# Side-chain swaps in a minibinder for a staphylococcal glycerophosphotransferase

The target was a CDP-glycerol glycerophosphotransferase family protein from Staphylococcus: MIEKSKVKEILKFASKPVKENLLNSKIRRNAYYLDCIRLHKVKGKEVLLESYHGVNFTGNAYALFRKLIESYPEYKCHIAIKDINDPMIKLLKEEYKRKNFSVVEYESKKYLKLLATCKYLLNDTSFMPYFIKREEQVYLNTWHGMALH

The starting design was a 64-residue minibinder: MEDFRVRIFKKDDYYYLRATQGDKSAVYRFSKKTISYKEIKLIASFLYEALKNGIDVSGIEIIV

Modelled complex:
């Protein structure tokens, strides 16, 4: 007969590979991103937009997207978001159904490639610490600061 | 009516963007070697939209 305390110990022991896999996943993510930087050129007509680490797509990132999609059709916009089914995404797809833009899952392989290859990086917070701005890239950060003075 | 303005200047080997917001201003410098005039107009549009949304001009970072 197995005691409850032994079952808990077995379950604790089984969780070790999950922690190690998560660490290895972060290492592989960073390595993949660095490979994207080394292997791919910056694409001069592509824009990556991100708001609040992909939690939502609102505020200044949203406003910049609208300006781009309406006035600069030669630029390809990529919206980074954690939930690709976010209601804002559904609304934008409906409003701009005839326009060319993409939605990418935050920190996916596609996101990491776009982070390495889009010439314009538009954000209202910061990118994660693994981010490296390439010389050809333009990084615009609007933050959420109040008017000074 | 004009609470904010974005203008482009040329001097030597540089483009300058000057953003004004009331009595505040910010200036951003870009090398002509890395940024074309067409690209500067795009960046100026980004600045204008940020100011239109009420973002403090002194808090906007542009890193080239």

All structures and binding outcomes here were computed predictions, never measurements.

## The site

The target offered a hydrophobic surface built from Leu64, Leu68, Leu122, Val138 and Leu140, flanked by Tyr72, Tyr75 and Tyr120. The binder laid its helix across this surface through Leu42, Ile43 and Phe46, while its Glu39 formed a salt bridge with target Lys119. Alongside, a binder strand carrying Glu61 and Ile63 made backbone hydrogen bonds with target Asn141 and Tyr139. A loop linked the binder's helix to that strand.

Each variant was made from the running best, initially the starting design.

## p.Asp56Glu

In predicted binding, p.Asp56Glu versus the running best was a tie. Binder Asp56 had touched target Leu148 and made a backbone hydrogen bond with target Gly145. The longer glutamate kept no lasting contact, while binder Glu49 gained one with target Leu64. The loop contacts were perhaps minor, or their loss was offset, and Asp56 stayed.

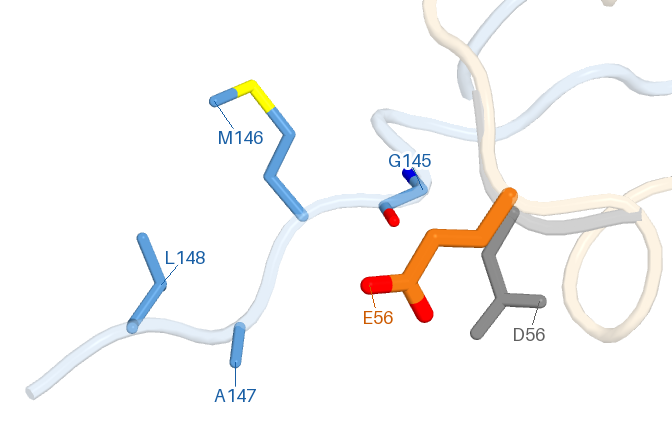
The p.Asp56Glu swap near target Gly145 to Leu148, with the old side chain gray, the new one orange and target residues blue. In every panel, a dashed line is a polar contact in that particular model; the text goes by what most predictions agree on, which may be fewer bonds.

## p.Leu42Gln

Following p.Leu42Gln, the binder was predicted to bind more weakly. Binder Leu42 had nestled among target Tyr72, Tyr75 and Tyr120, and the variant could not be placed reliably. A polar amide probably suited those aromatic rings less well than leucine, which was retained.

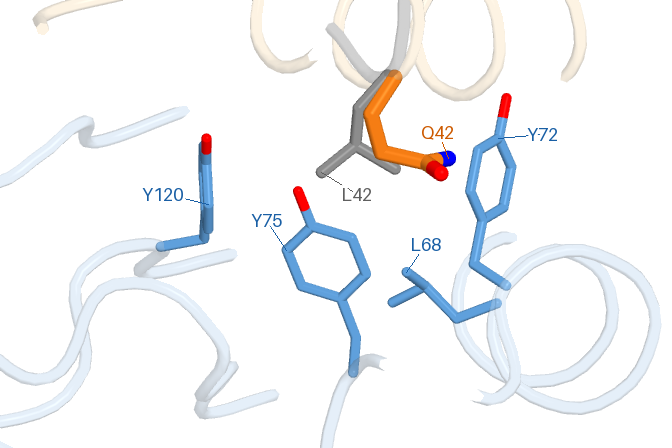
The p.Leu42Gln variant laid onto the earlier pose, with target Leu68, Tyr72, Tyr75 and Tyr120.

## p.Leu42Val + p.Ser45Val + p.Ile62Leu

Together, p.Leu42Val + p.Ser45Val + p.Ile62Leu left the modelled hold on the target looser. The swaps shortened binder Leu42, removed the Ser45 hydroxyl that had bonded to target Tyr72, and reshaped the side chain resting on target Leu140. No dependable complex emerged, and no single swap could be blamed. All were dropped.

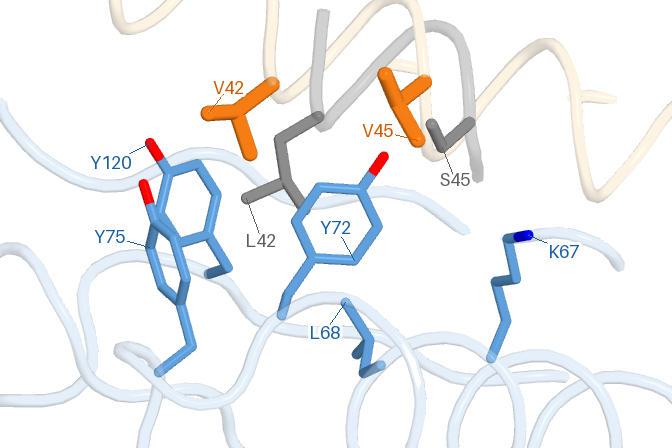
The p.Leu42Val + p.Ser45Val swaps with target Lys67, Leu68, Tyr72, Tyr75 and Tyr120.

## p.Lys41Arg

The p.Lys41Arg variant, set against the running best, was computed to be an equivalent binder. Lysine and arginine alike only grazed target Tyr72, so exchanging one positive side chain for another apparently mattered little. The binder helix kept Lys41.

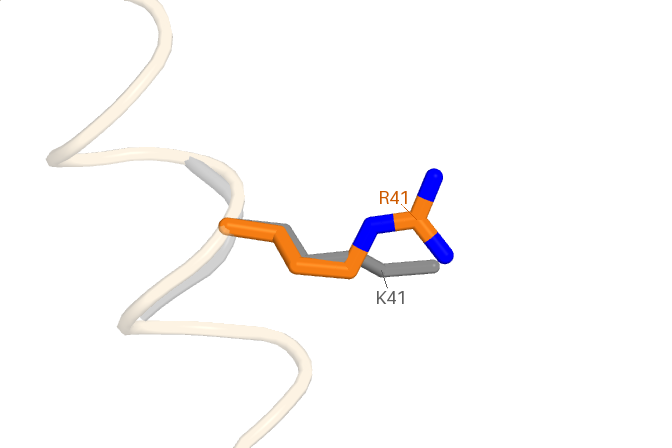
The p.Lys41Arg swap, with no target residue near enough to be drawn.

## p.Ile43Leu

Between p.Ile43Leu and the running best, predicted binding was level. Both isomers lay against target Tyr120 and Val138, suggesting that this helix position accepted either branching pattern. The swap was not adopted.

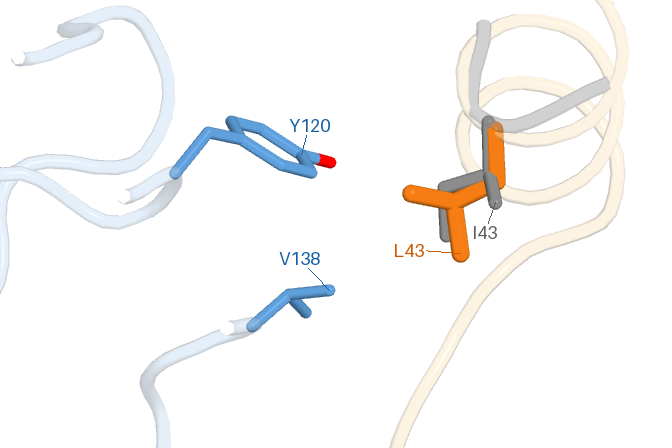
The p.Ile43Leu swap beside target Tyr120 and Val138.

## p.Gly59Met

After p.Gly59Met, the binder was expected to bind more strongly. The loop glycine had brushed target Asn141, Thr142 and Trp143, and methionine made similarly light contact with target Asn141, Trp143 and Gly145. However, a new backbone hydrogen bond joined binder Gly54 to target Ala147. Replacing a flexible glycine may have steadied the loop. This variant became the running best.

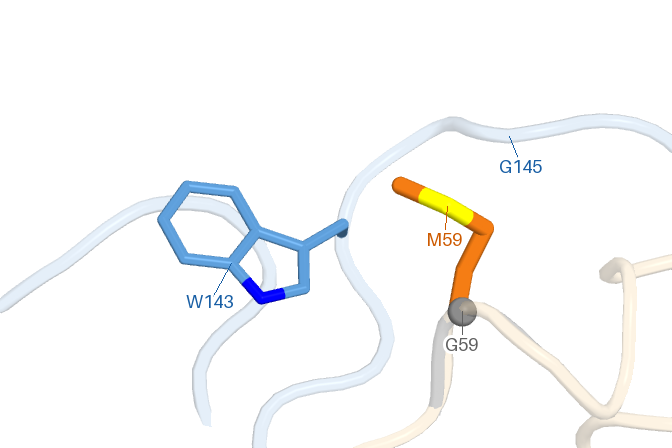
The p.Gly59Met swap with target Trp143 and Gly145.

## p.Glu61Gln

The p.Glu61Gln swap tightened the predicted hold. Like glutamate, glutamine on this binder strand paired with the backbone of target Asn141 and hydrogen-bonded to target Trp143. The unchanged contacts did not explain the gain, although a neutral amide generally costs less to withdraw from water than a carboxylate. Gln61 was carried forward with Met59.

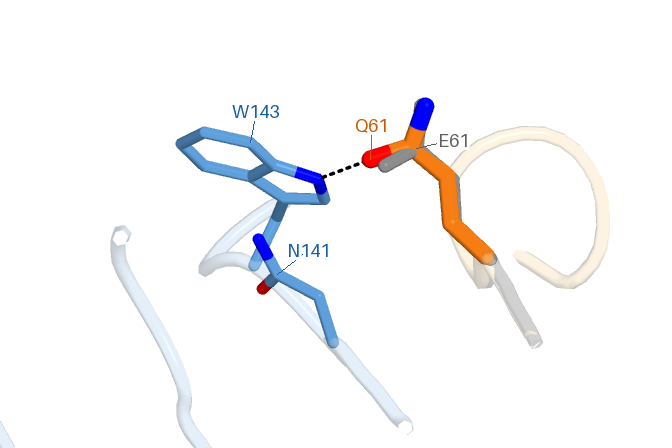
The p.Glu61Gln swap with target Asn141 and Trp143.

## p.Glu39Arg

Set against the running best, p.Glu39Arg was a far weaker binder in the prediction. Binder Glu39 had made a salt bridge with target Lys119 and a hydrogen bond with target Tyr120. Arginine presumably turned attraction to the lysine into repulsion. The variant found no convincing position and was discarded.

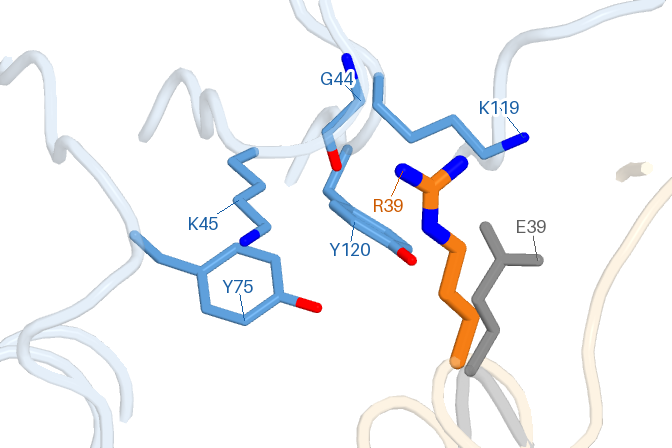
The p.Glu39Arg swap with target Lys45, Tyr75, Lys119 and Tyr120.

## p.Gln61Ser

For p.Gln61Ser, the predicted binding advantage went to the running best. Serine preserved the backbone pairing with target Asn141 but lost the hydrogen bond to target Trp143, probably for lack of reach. Backbone bonds from binder Gly54 and Asp56 to target Ala147 and Gly145 also disappeared. Gln61 stayed.

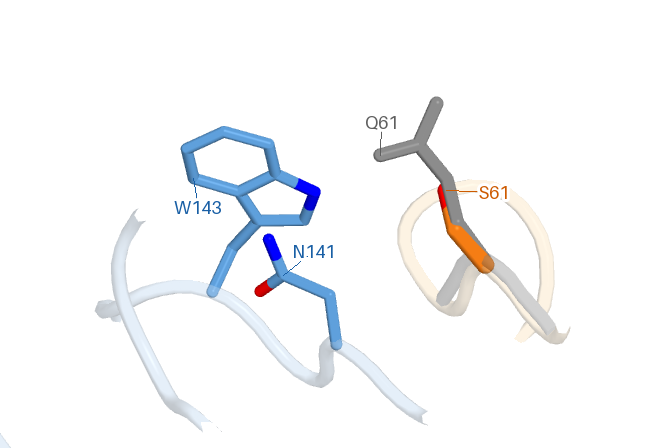
The p.Gln61Ser swap beside target Asn141 and Trp143.

## p.Glu2Thr

Following p.Glu2Thr, modelled binding was about as strong as before. Binder Glu2, in a loop at the amino terminus, had rested on target His149, whereas threonine merely skimmed target Leu148. The histidine contact seemed dispensable, but the swap offered no clear gain and was left behind.

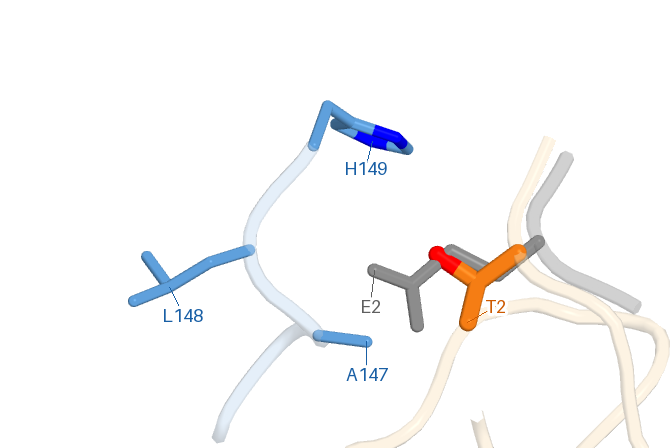
The p.Glu2Thr swap with target Ala147, Leu148 and His149.

## p.Leu42Tyr

The p.Leu42Tyr swap left the computed hold much looser. No trustworthy complex was obtained, but a large ring with a polar tip was probably hard to fit where leucine had met target Tyr72, Tyr75 and Tyr120. Taken with the glutamine result, this suggested that both shape and hydrophobicity mattered. Binder Leu42 remained.

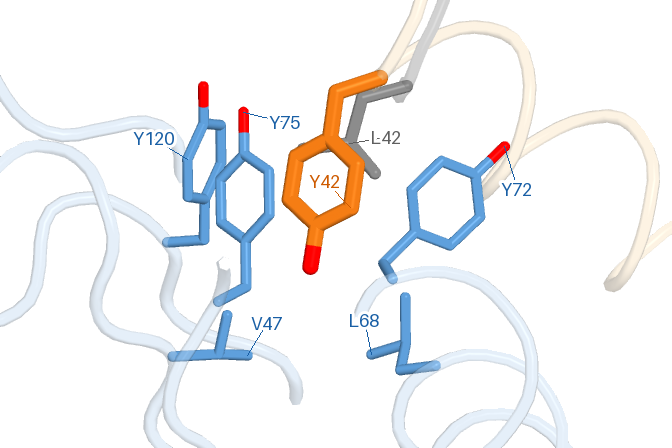
The p.Leu42Tyr swap with target Val47, Leu68, Tyr72, Tyr75 and Tyr120.

## p.Glu2Ala

The p.Glu2Ala variant was predicted to be roughly equivalent to the running best. Alanine gave up the contact with target His149 and formed no persistent replacement, again implying that binder position 2 contributed little. The running best was unchanged.

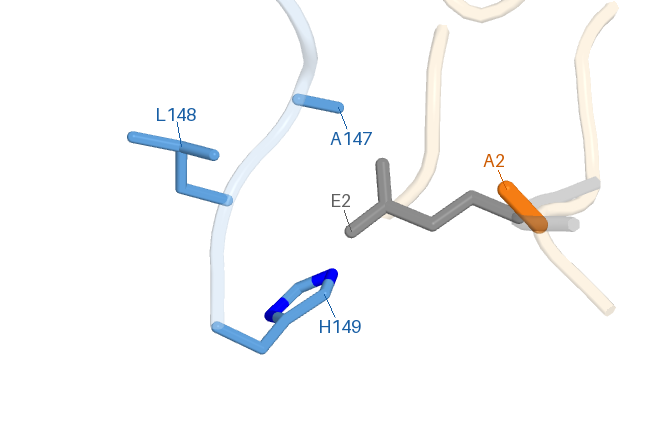
The p.Glu2Ala swap near target Ala147, Leu148 and His149.

## p.Ile35Asn + p.Glu39Asp + p.Glu49Leu

Against p.Ile35Asn + p.Glu39Asp + p.Glu49Leu, the running best had a large advantage in predicted binding. Binder Ile35 had only brushed target Lys119 and Val138, but binder Glu39 and, by this stage, Glu49 had formed salt bridges with target Lys119 and Lys67, respectively. Shortening one acid and removing the other may have undone those pairings, though the variant's placement was uncertain and the effects could not be separated. None was kept.

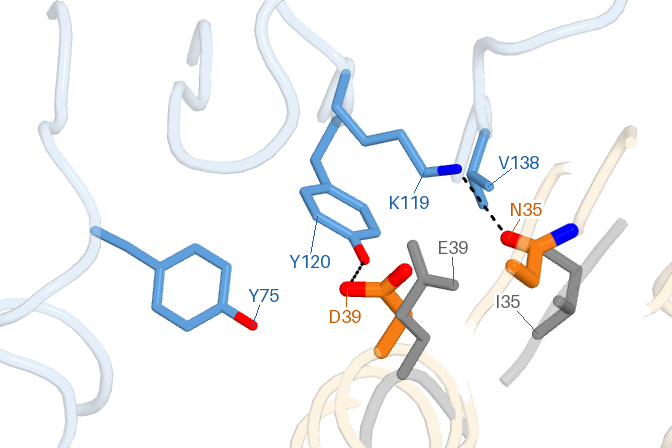
The p.Ile35Asn + p.Glu39Asp swaps with target Tyr75, Lys119, Tyr120 and Val138.

## p.Leu42Ile + p.Phe46Tyr + p.Ile62Met

After p.Leu42Ile + p.Phe46Tyr + p.Ile62Met, the binder was expected to bind much more weakly. Binder Phe46 had sat among target Leu64, Leu68, Tyr120, Leu122 and Leu140, where an added hydroxyl could be costly to bury. Altered branching at binder position 42, or methionine facing target Leu140, could also have contributed. The variant lacked a reliable binding geometry and was set aside.

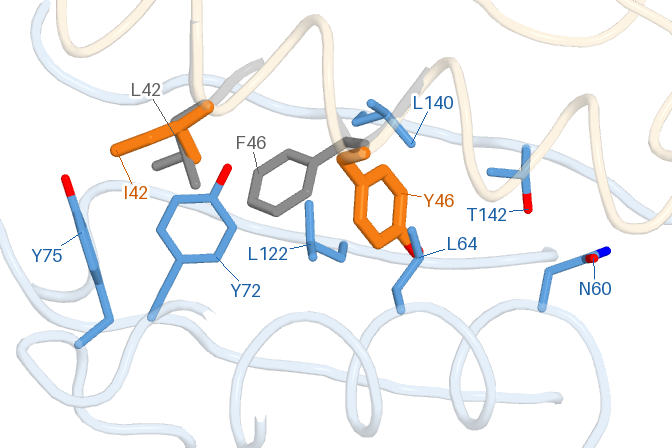
The p.Leu42Ile + p.Phe46Tyr swaps laid onto the earlier pose, with target Leu64, Tyr72, Tyr75, Leu122 and Leu140.

## p.Gln61Leu

The p.Gln61Leu swap loosened the modelled hold. Leucine maintained the backbone pairing with target Asn141, but its side chain could not hydrogen-bond to target Trp143. As with serine, binder Gly54 and Asp56 lost their backbone bonds to the target, and here binder Met59 also eased off the tryptophan. Position 61 appeared to need both reach and polarity, and it kept glutamine.

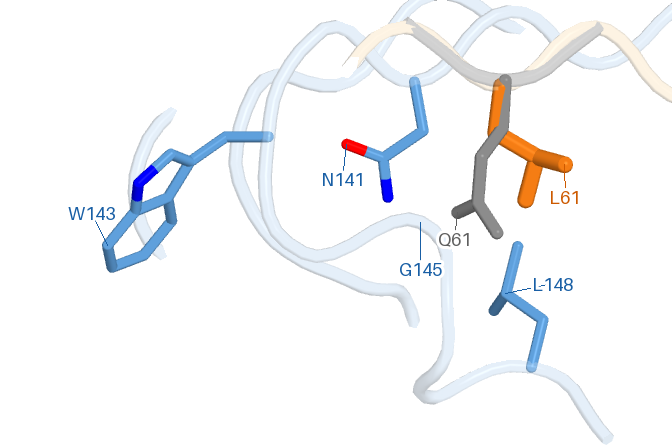
The p.Gln61Leu swap with target Asn141, Trp143, Gly145 and Leu148.

## p.Glu49Asp

The p.Glu49Asp variant, compared with the running best, was computed to be a far weaker binder. Binder Glu49 had both lain against target Lys67 and paired with its charge. Aspartate is equally negative but one methylene shorter and less suited to helices, so lost reach or helix stability might have been responsible. No credible complex was available to decide, and Glu49 stayed.

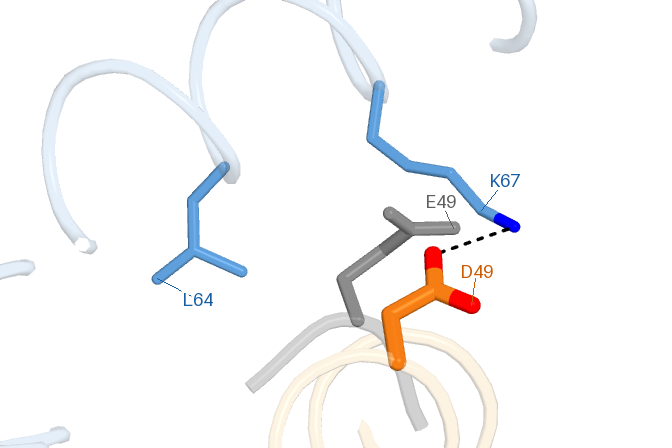
The p.Glu49Asp swap beside target Leu64 and Lys67.

## p.Ile55Gln

For p.Ile55Gln versus the running best, a large advantage in predicted binding went to the variant. In the binder loop, isoleucine had leaned on target Asn60 and Thr142. Glutamine instead hydrogen-bonded to the backbone of target Thr142, Trp143 and His144. An amide can both donate and accept hydrogen bonds, and it probably satisfied main-chain groups that a hydrocarbon could not.

Binder Asn53 and Ile60 also gained contacts with target Ala63 and Thr142, respectively, while binder Gly54 and Asp56 lost their backbone bonds to the target, which were evidently not essential. This variant became the running best.

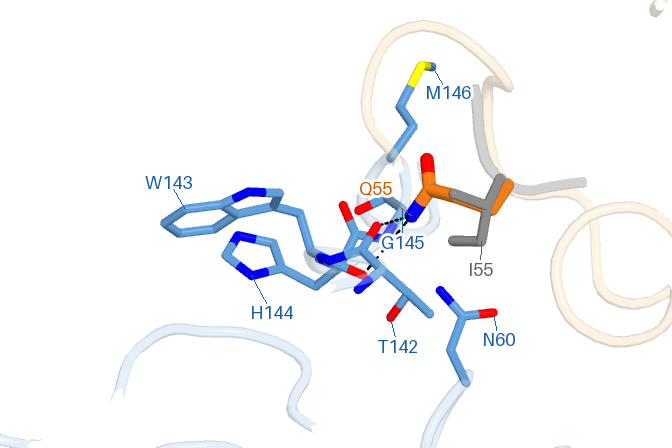
The p.Ile55Gln swap with target Asn60 and Thr142 to Met146.

## p.Lys24Arg + p.Phe46Leu + p.Ala50Val

Following p.Lys24Arg + p.Phe46Leu + p.Ala50Val, the binder was predicted to bind more strongly. Binder Leu46 still met target Leu64, Leu68 and Leu122, but gave up phenylalanine's contacts with target Tyr120 and Leu140. One helical turn along, Val50 pressed on target Leu64 and Thr142, which alanine had scarcely reached. Binder position 24 had no stable target contact before or after.

Redistributing hydrophobic bulk may have improved the fit, although no swap was tested alone. All were carried forward, despite the loss of binder Glu49's salt bridge and of binder Ile60's packing against target Thr142.

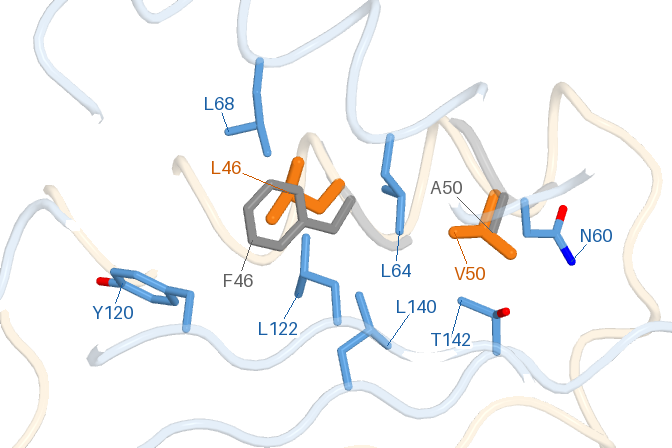
The p.Phe46Leu + p.Ala50Val swaps with target Leu64, Leu68, Tyr120, Leu122, Leu140 and Thr142.

## p.Ile60Asn

The p.Ile60Asn swap left the predicted hold far looser. Binder Ile60 had only grazed target Leu140, Asn141 and Thr142, and asparagine still grazed the latter two. Binder Val64 lost its contact with target Val138. These small changes hardly explained so large a drop; isoleucine may have supported the binder's own fold just ahead of the pairing strand. It was retained.

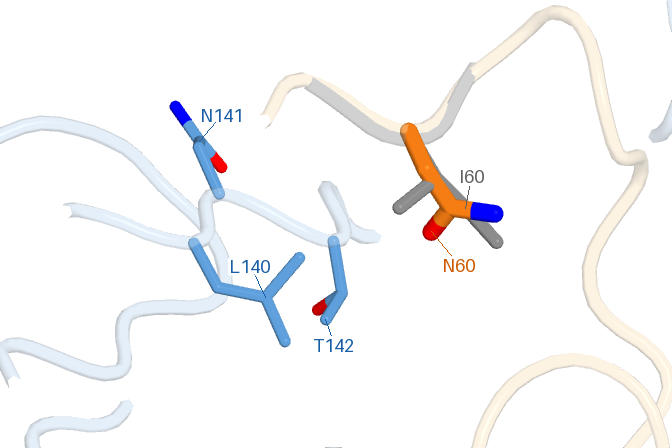
The binder's p.Ile60Asn swap with target Leu140, Asn141 and Thr142.

## The resulting design

The best design overall carried p.Lys24Arg + p.Phe46Leu + p.Ala50Val + p.Ile55Gln + p.Gly59Met + p.Glu61Gln. Its interface was modelled with confidence, and its predicted binding was far better than that of the starting design.

Its sequence was: MEDFRVRIFKKDDYYYLRATQGDRSAVYRFSKKTISYKEIKLIASLLYEVLKNGQDVSMIQIIV

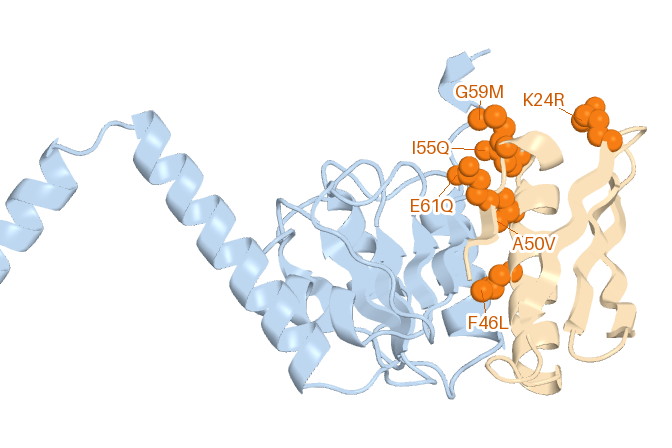
The whole final complex, with the target pale blue, the binder pale orange and side chains that differ from the start as orange spheres.

## What this target wants from a binder

Along the binder helix, the predictions favored aliphatic side chains of moderate size: leucine at 42 among the target's tyrosines, isoleucine or leucine at 43, and Leu46 together with Val50 over the target's leucine-rich surface. Around these they favored Glu39 facing target Lys119 and Tyr120, and a full-length Glu49 beside target Lys67. Binder Ser45 and Asn53 supplied hydrogen bonds to target Tyr72 and Asn60, though their individual worth was untested.

In the binder's loop and strand, the predictions favored glutamine at 55 for the target backbone around Thr142, methionine at 59 and glutamine at 61 for target Trp143, and isoleucine at 60 despite its slight contact. Backbone pairing with target Tyr139 and Asn141, together with hydrophobic binder residues 62 to 64, completed the interface.

The swaps tried at binder positions 2, 41 and 56 made little difference. The predictions argued against polar or bulky aromatic residues at 42, a positive charge at 39, a shorter acid at 49, a small polar residue at 60, and side chains at 61 unable to hydrogen-bond to target Trp143.